Engineer: What is the target, and where does the binder sit?

Analyst: It is an MmcQ/YjbR family DNA-binding protein from a Chloroflexota bacterium. The site is mostly strands and loops, mixing aromatic side chains with arginines. All structures and binding effects here are computed; no binder has been made or tested.

Engineer: The target sequence is: MVHERLDETRWRGLLEELRGICLELPEASETLNFGNPWFRAGRRPFAIFSVRDAVPGISFRADPFARELLLDDERYVPTPYLHQHGWVTLRLEEPVDWDEVEEHLLDSYRLQALKRMLRALDD

Our starting design, a 69-residue minibinder, is: SFAEAYKSFSPAEKKKVREALEEAEAVVNAVREGDEDEFSPEERKILQQFYDAFFGMAVLVAEAEEEEE

Co-folded model of the target and the binder:
Amino acid sequence: MVHERLDETRWRGLLEELRGICLELPEASETLNFGNPWFRAGRRPFAIFSVRDAVPGISFRADPFARELLLDDERYVPTPYLHQHGWVTLRLEEPVDWDEVEEHLLDSYRLQALKRMLRALDD
Amino acid sequence: SFAEAYKSFSPAEKKKVREALEEAEAVVNAVREGDEDEFSPEERKILQQFYDAFFGMAVLVAEAEEEEE
Repeated sequence: MVHERLDETRWRGLLEELRGICLELPEASETLNFGNPWFRAGRRPFAIFSVRDAVPGISFRADPFARELLLDDERYVPTPYLHQHGWVTLRLEEPVDWDEVEEHLLDSYRLQALKRMLRALDD
Repeated sequence: SFAEAYKSFSPAEKKKVREALEEAEAVVNAVREGDEDEFSPEERKILQQFYDAFFGMAVLVAEAEEEEE
């Protein structure tokens, strides 16, 4: 039994939406690290799914200004250890606004991606 | 900070850090595959802090990885 804490059945709907957003991007891939799905632009992660206290969340990079604005909303929390490095977590409690999530994950991808990936995205 | 220090490390030092993070990940995965009821609430809190720190360091190391344009 691999990664029992990540109950794929319980979170399958969320993971399917996240994969639909993330894996269509240039050179995107998914790895399991510390039992969590990491979505990468090449090698650099731009989105990480985790469950904390039975609450699913998606962690992503945001520029300092955007991050400060997001943290005024209680659905967004500083990502433990990583908040000072530009990461923030959105709690994915129903109902989820997938347009909002997609916008954040695309912005995070652009912050992490190499120039060639950005060119491929913009073509 | 750890991220800044890591970027200044030699290739050999960076390799040691990555190996240590792989070992930490293996420990985390083994703990998470175990019986949750083995741990008190206080022990779970300590394990969570351990997880957050090593998880965070692994993300920062991955961000510092060099890739060919």

The first swaps are A62W+E66Q, in the binder's third helix. A62 rests on target P45, and E66 grazes target R43. What is the predicted effect on binding?

Analyst: Decline. W62 lies against the target's W38, R40 and R43, while Q66 hydrogen-bonds to its backbone at A41 and R43. Binder E67 loses its hold on R43, so the new contacts may come at their neighbors' expense.

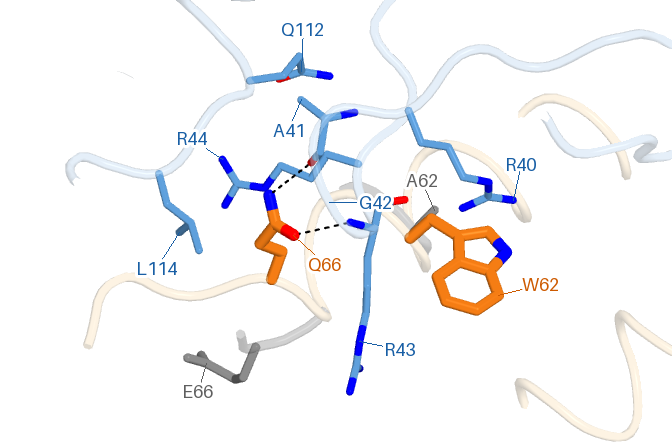
A62W+E66Q near target R40, A41 and R43, with old side chains gray, new ones orange and target residues blue. Each close-up shows one of several predicted models, with close polar atoms joined by dashes; the text follows the consensus of the predictions, so the two can differ.

Engineer: Back on the starting design, take R32L+E69D. R32 hydrogen-bonds to the backbone of target F34, and E69 touches the target's L114 through R116. What would you anticipate?

Analyst: Essentially no change in predicted binding. L32 settles against target M1, E4 and R5, while D69 makes no lasting contact. New contacts at the target's N-terminus may offset the losses.

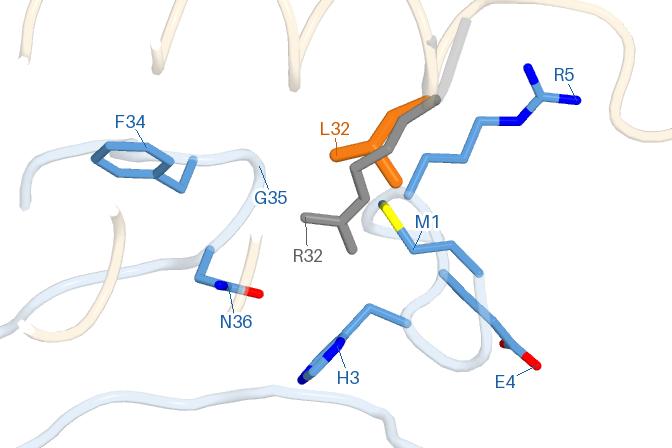
R32L near target M1, E4, R5 and F34.

Engineer: Is F55D+E67D worth pursuing? F55 nestles among target F34, W38 and I48, and E67 meets target G42, R43 and L114.

Analyst: No, it is predicted to bind worse. D67 forms a salt bridge with target R43, but D55 keeps only F34. A short, charged side chain probably suits that hydrophobic patch poorly.

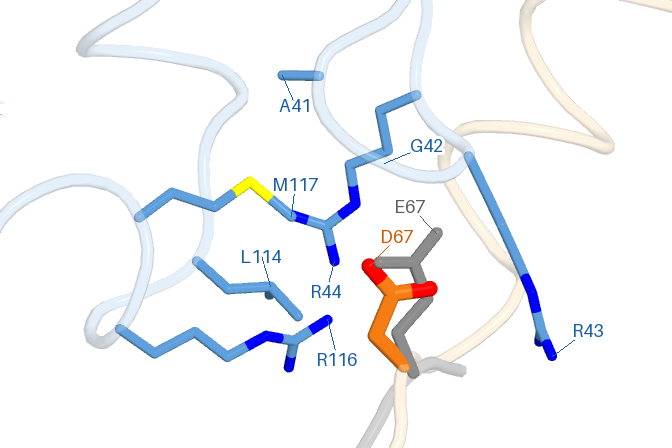
E67D near target R43, R44 and L114.

Engineer: Next is E63L+E67R. E63 pairs with target R61 and hydrogen-bonds to W87 and Q112; E67 bonds to the target's R43 backbone. A verdict on the prediction?

Analyst: Decline. L63 touches target R44 and P45 but cannot make those side-chain bonds, and R67 brings positive charge close to R44. Either could hurt in this arginine-rich region.

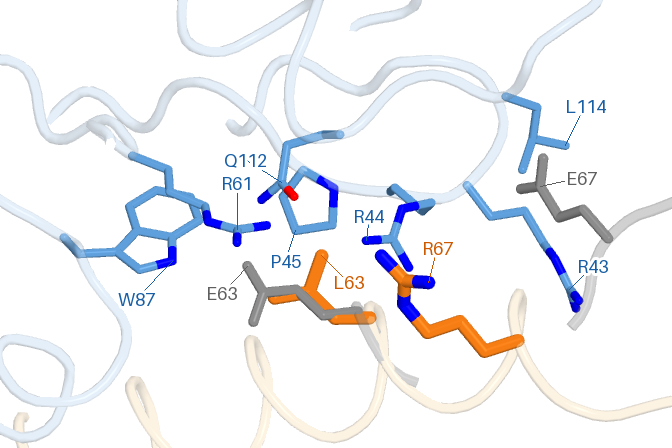
E63L+E67R near target R44, R61, W87 and Q112.

Engineer: What would you expect from E25M+E33D, in the second helix? E25 lies against target N33 and F34, bonding to the latter's backbone. E33 just brushes target M1.

Analyst: Weaker predicted binding. M25 still touches F34, without the hydrogen bond, and D33 pairs with target R5. Binder V28, R32 and Y51 also lose contacts with F34, suggesting a looser grip around that ring.

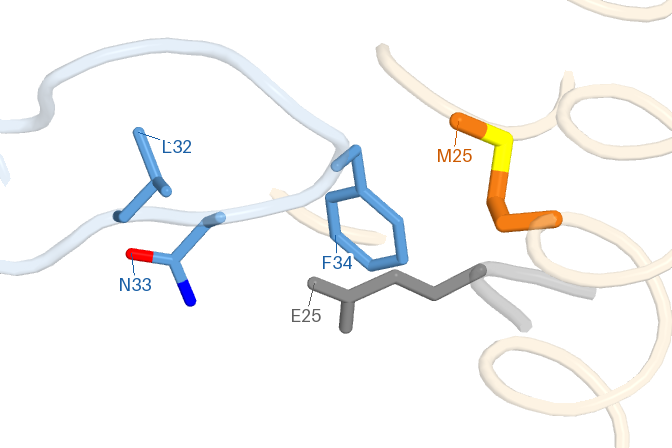
E25M beside target L32, N33 and F34.

Engineer: Does F55I+G56F merit pursuing? F55 contacts target F34, W38 and I48, while G56 hardly reaches target Y81 and L82.

Analyst: No, modelled binding is worse. I55 loses I48. F56 lies on target Y81, L82 and H85, but binder M57 and L60 lose contacts there. The added ring may crowd them, though the isoleucine could also be responsible.

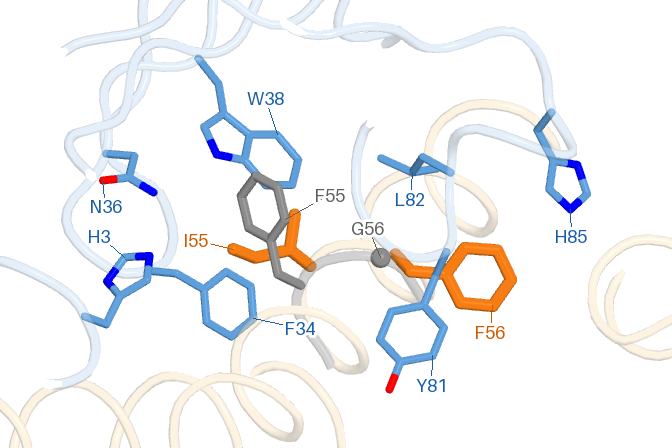
F55I+G56F near target F34, W38, Y81 and L82.

Engineer: Consider A3M+E69N. A3 skims target H85, and E69 holds the target's L114 through R116. What is the predicted change?

Analyst: None. M3 finds no stable contact, and N69 only grazes target R43. Neighboring tail contacts vanish too, so the binder's tip probably contributes little.

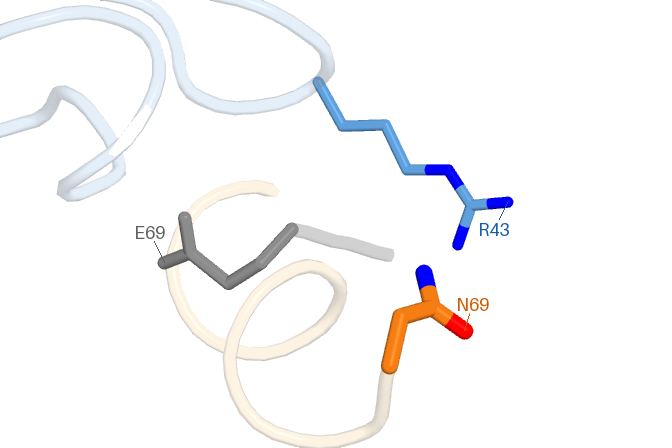
E69N near target R43, with the old binder overlaid on the new pose.

Engineer: Suppose we try E36T+F55W. E36 sits in a loop with no lasting target contact, and F55 occupies the target's F34, W38 and I48 patch. What do you anticipate?

Analyst: A predicted decline. T36 makes no stable contact either. W55 keeps F34 and I48 and reaches target T79 and L82, but leaves W38. The larger ring may fit poorly, although the pair doesn't isolate it.

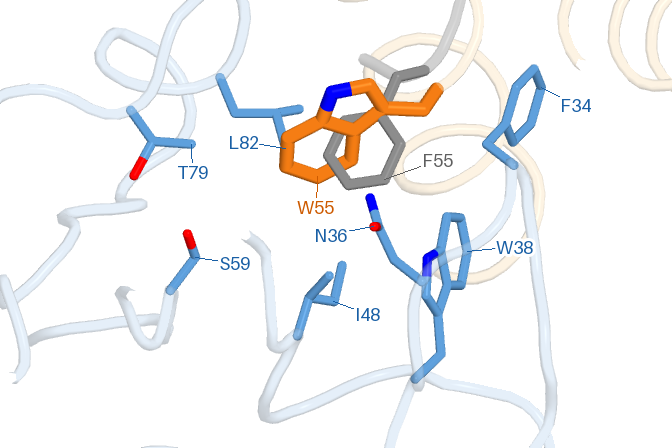
F55W among target F34, W38, I48, T79 and L82.

Engineer: Is A58M+E68M worth taking further? A58 touches target F34, and E68's backbone bonds to target R116.

Analyst: No, it is expected to bind worse. M58 adds contact with target W38, M68 keeps the backbone bond, and binder E67 gains a salt bridge to R116. These contacts don't explain the decline.

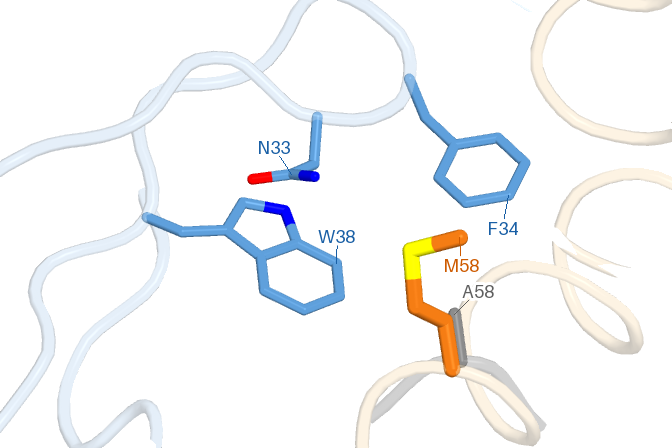
A58M beside target F34 and W38.

Engineer: Now Y51H+A53I. Y51 leans on target F34 and hydrogen-bonds to N36, while A53 touches target Y81. Your prediction?

Analyst: Improvement. Yet H51 only brushes target H3 and N36, and I53 only brushes Y81, so the contacts offer no clear reason and neither swap gets sole credit. Both carry forward into the current lead.

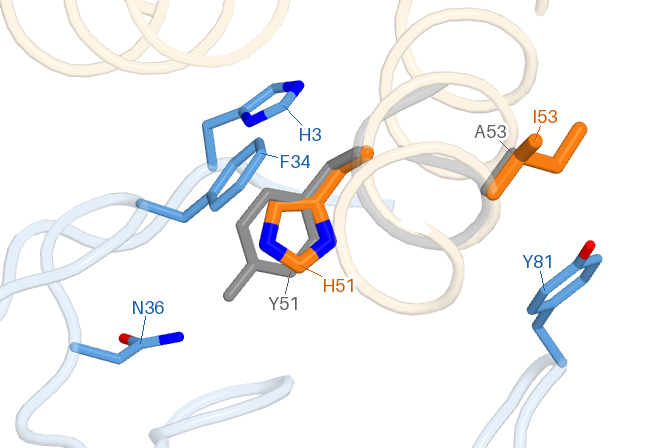
Y51H+A53I near target H3, F34, N36 and Y81.

Engineer: What would you expect from adding F55Q+E65D? Here F55 touches target F34, N36, W38 and I48, and E65 has no persistent contact.

Analyst: Stronger predicted binding. Q55 stays against F34 and W38 and hydrogen-bonds to N36 and W38, while D65 skims target R43. Binder H51 gains a bond to the F34 backbone, though E63 loses its salt bridge with target R61. Glutamine may suit a patch that is both aromatic and polar, but its effect isn't isolated. Both swaps join the current lead.

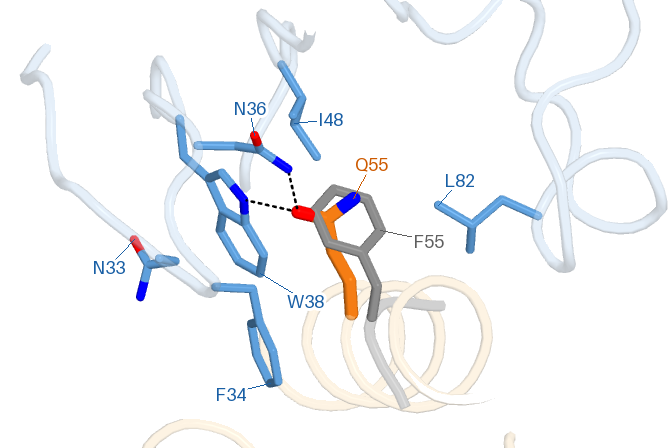
F55Q among target F34, N36, W38 and I48.

Engineer: Is E33A+G56A worth adding? E33 has no firm contact now, and G56 lightly touches target Y81 and L82.

Analyst: Not for binding; the prediction is about the same. A33 grazes target E4. A56 rests on Y81 and L82 while binder M57 loses Y81, plausibly an even trade. The current lead stays.

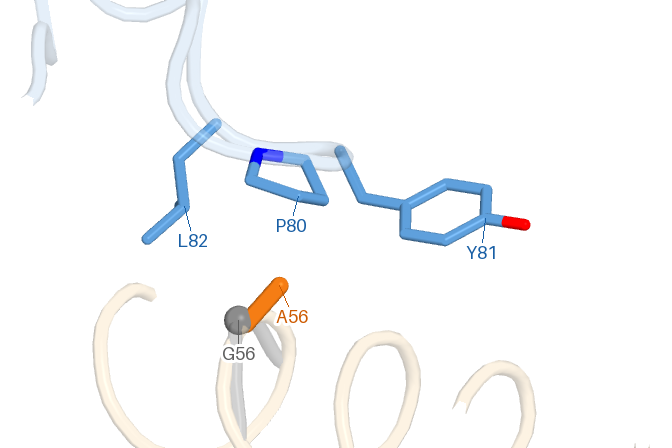
G56A beside target P80, Y81 and L82.

Engineer: Take Q48R+E69D. Q48 lies against target R52, and E69 no longer holds on to anything. A verdict on the predicted change?

Analyst: None. R48 forms a salt bridge with target D53 but sits near the positive R52, so attraction and repulsion may cancel. D69 stays unengaged.

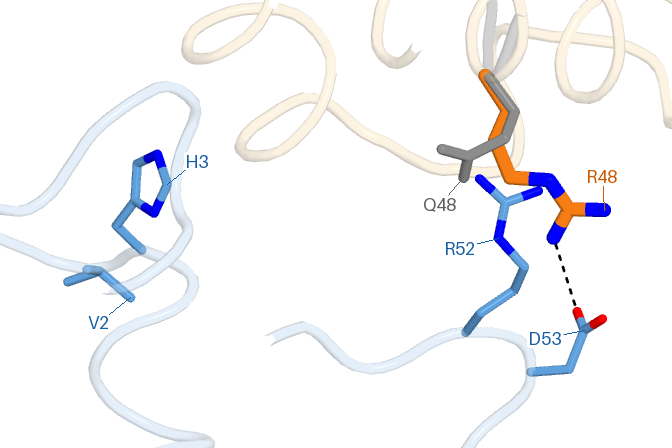
Q48R near target R52 and D53.

Engineer: And if we try E33A+Q48R, replacing the unengaged E33 and the glutamine beside target R52?

Analyst: Essentially unchanged predicted binding. A33 makes no lasting contact, and R48 again meets both R52 and D53 on the target. Similar results with different partners suggest Q48R is roughly neutral.

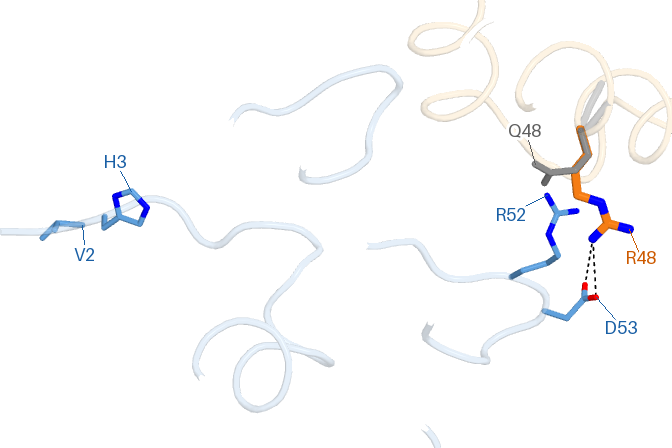
Q48R with target V2, H3, R52 and D53.

Engineer: Should we pursue E25G+I53V? E25 contacts target N33 and F34 and bonds to the F34 backbone, and I53 rests on target Y81.

Analyst: No, predicted binding is worse. V53 keeps Y81, but G25 hardly reaches F34, and binder V28 loses it too. As with methionine, the glutamate's hydrogen bond is gone, a plausible shared cause. Glycine may also loosen the helix.

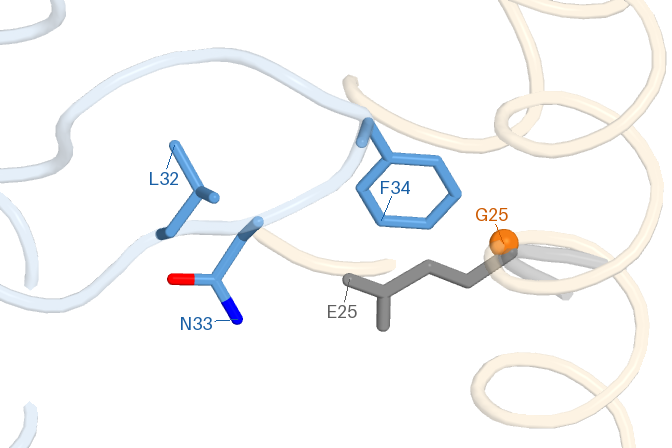
E25G beside target L32, N33 and F34.

Engineer: What about R32Q+Q55M? R32 now touches target H3 and hydrogen-bonds to N36 and the backbone of E4, F34 and G35. Q55 bonds to target N36 and W38. The predicted change?

Analyst: None. Q32 touches only target R5, M55 lies against F34, N36 and W38, and binder E63 regains its salt bridge with target R61. Either the lost hydrogen bonds are dispensable or the gains compensate.

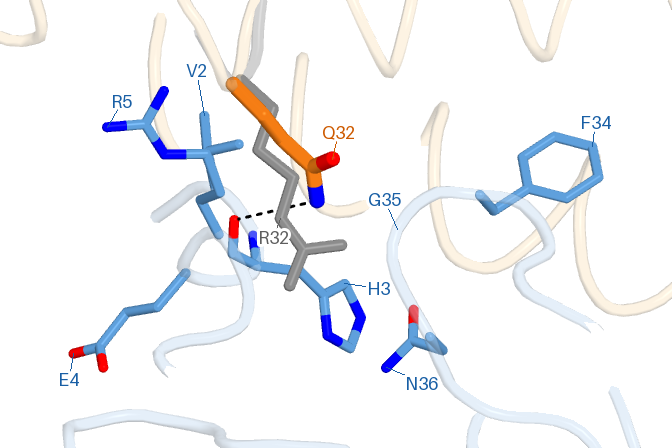
R32Q near target H3, R5, F34 and N36.

Engineer: Which design comes out best overall?

Analyst: The current lead, carrying Y51H+A53I+F55Q+E65D. It is predicted to bind better than the start, with a confidently modelled interface.

Its sequence is: SFAEAYKSFSPAEKKKVREALEEAEAVVNAVREGDEDEFSPEERKILQQFHDIFQGMAVLVAEADEEEE

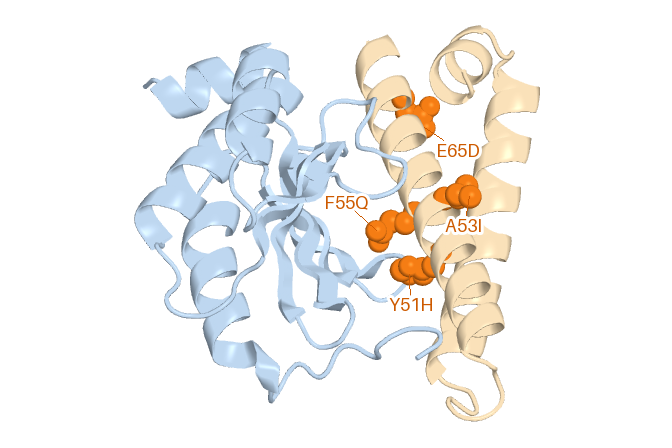
The whole final complex, with the target pale blue, the binder pale orange and side chains that differ from the start as orange spheres.

Engineer: So what does this target want from a binder?

Analyst: The predictions favor surrounding target F34 with binder E25, V28, H51, F54, Q55 and A58, keeping glutamate at 25 for its hydrogen bond. At 55 they favor a flexible, uncharged side chain such as glutamine or methionine; designs with aspartate, isoleucine or tryptophan there fare worse.

Hydrophobic binder residues I53, M57, V59 and L60 cover the target's Y81, L82, H85 and W87. Farther along, the predictions favor keeping E63 for its bonds to target W87 and Q112, and an acidic E67 beside target R44.

They argue against positive charge at binder position 67 and bulky replacements at 56, 58 and 62, even when these add contacts. Binder positions 32, 48 and 69 appear tolerant. Because every design pairs its swaps, these preferences for single positions remain inferences.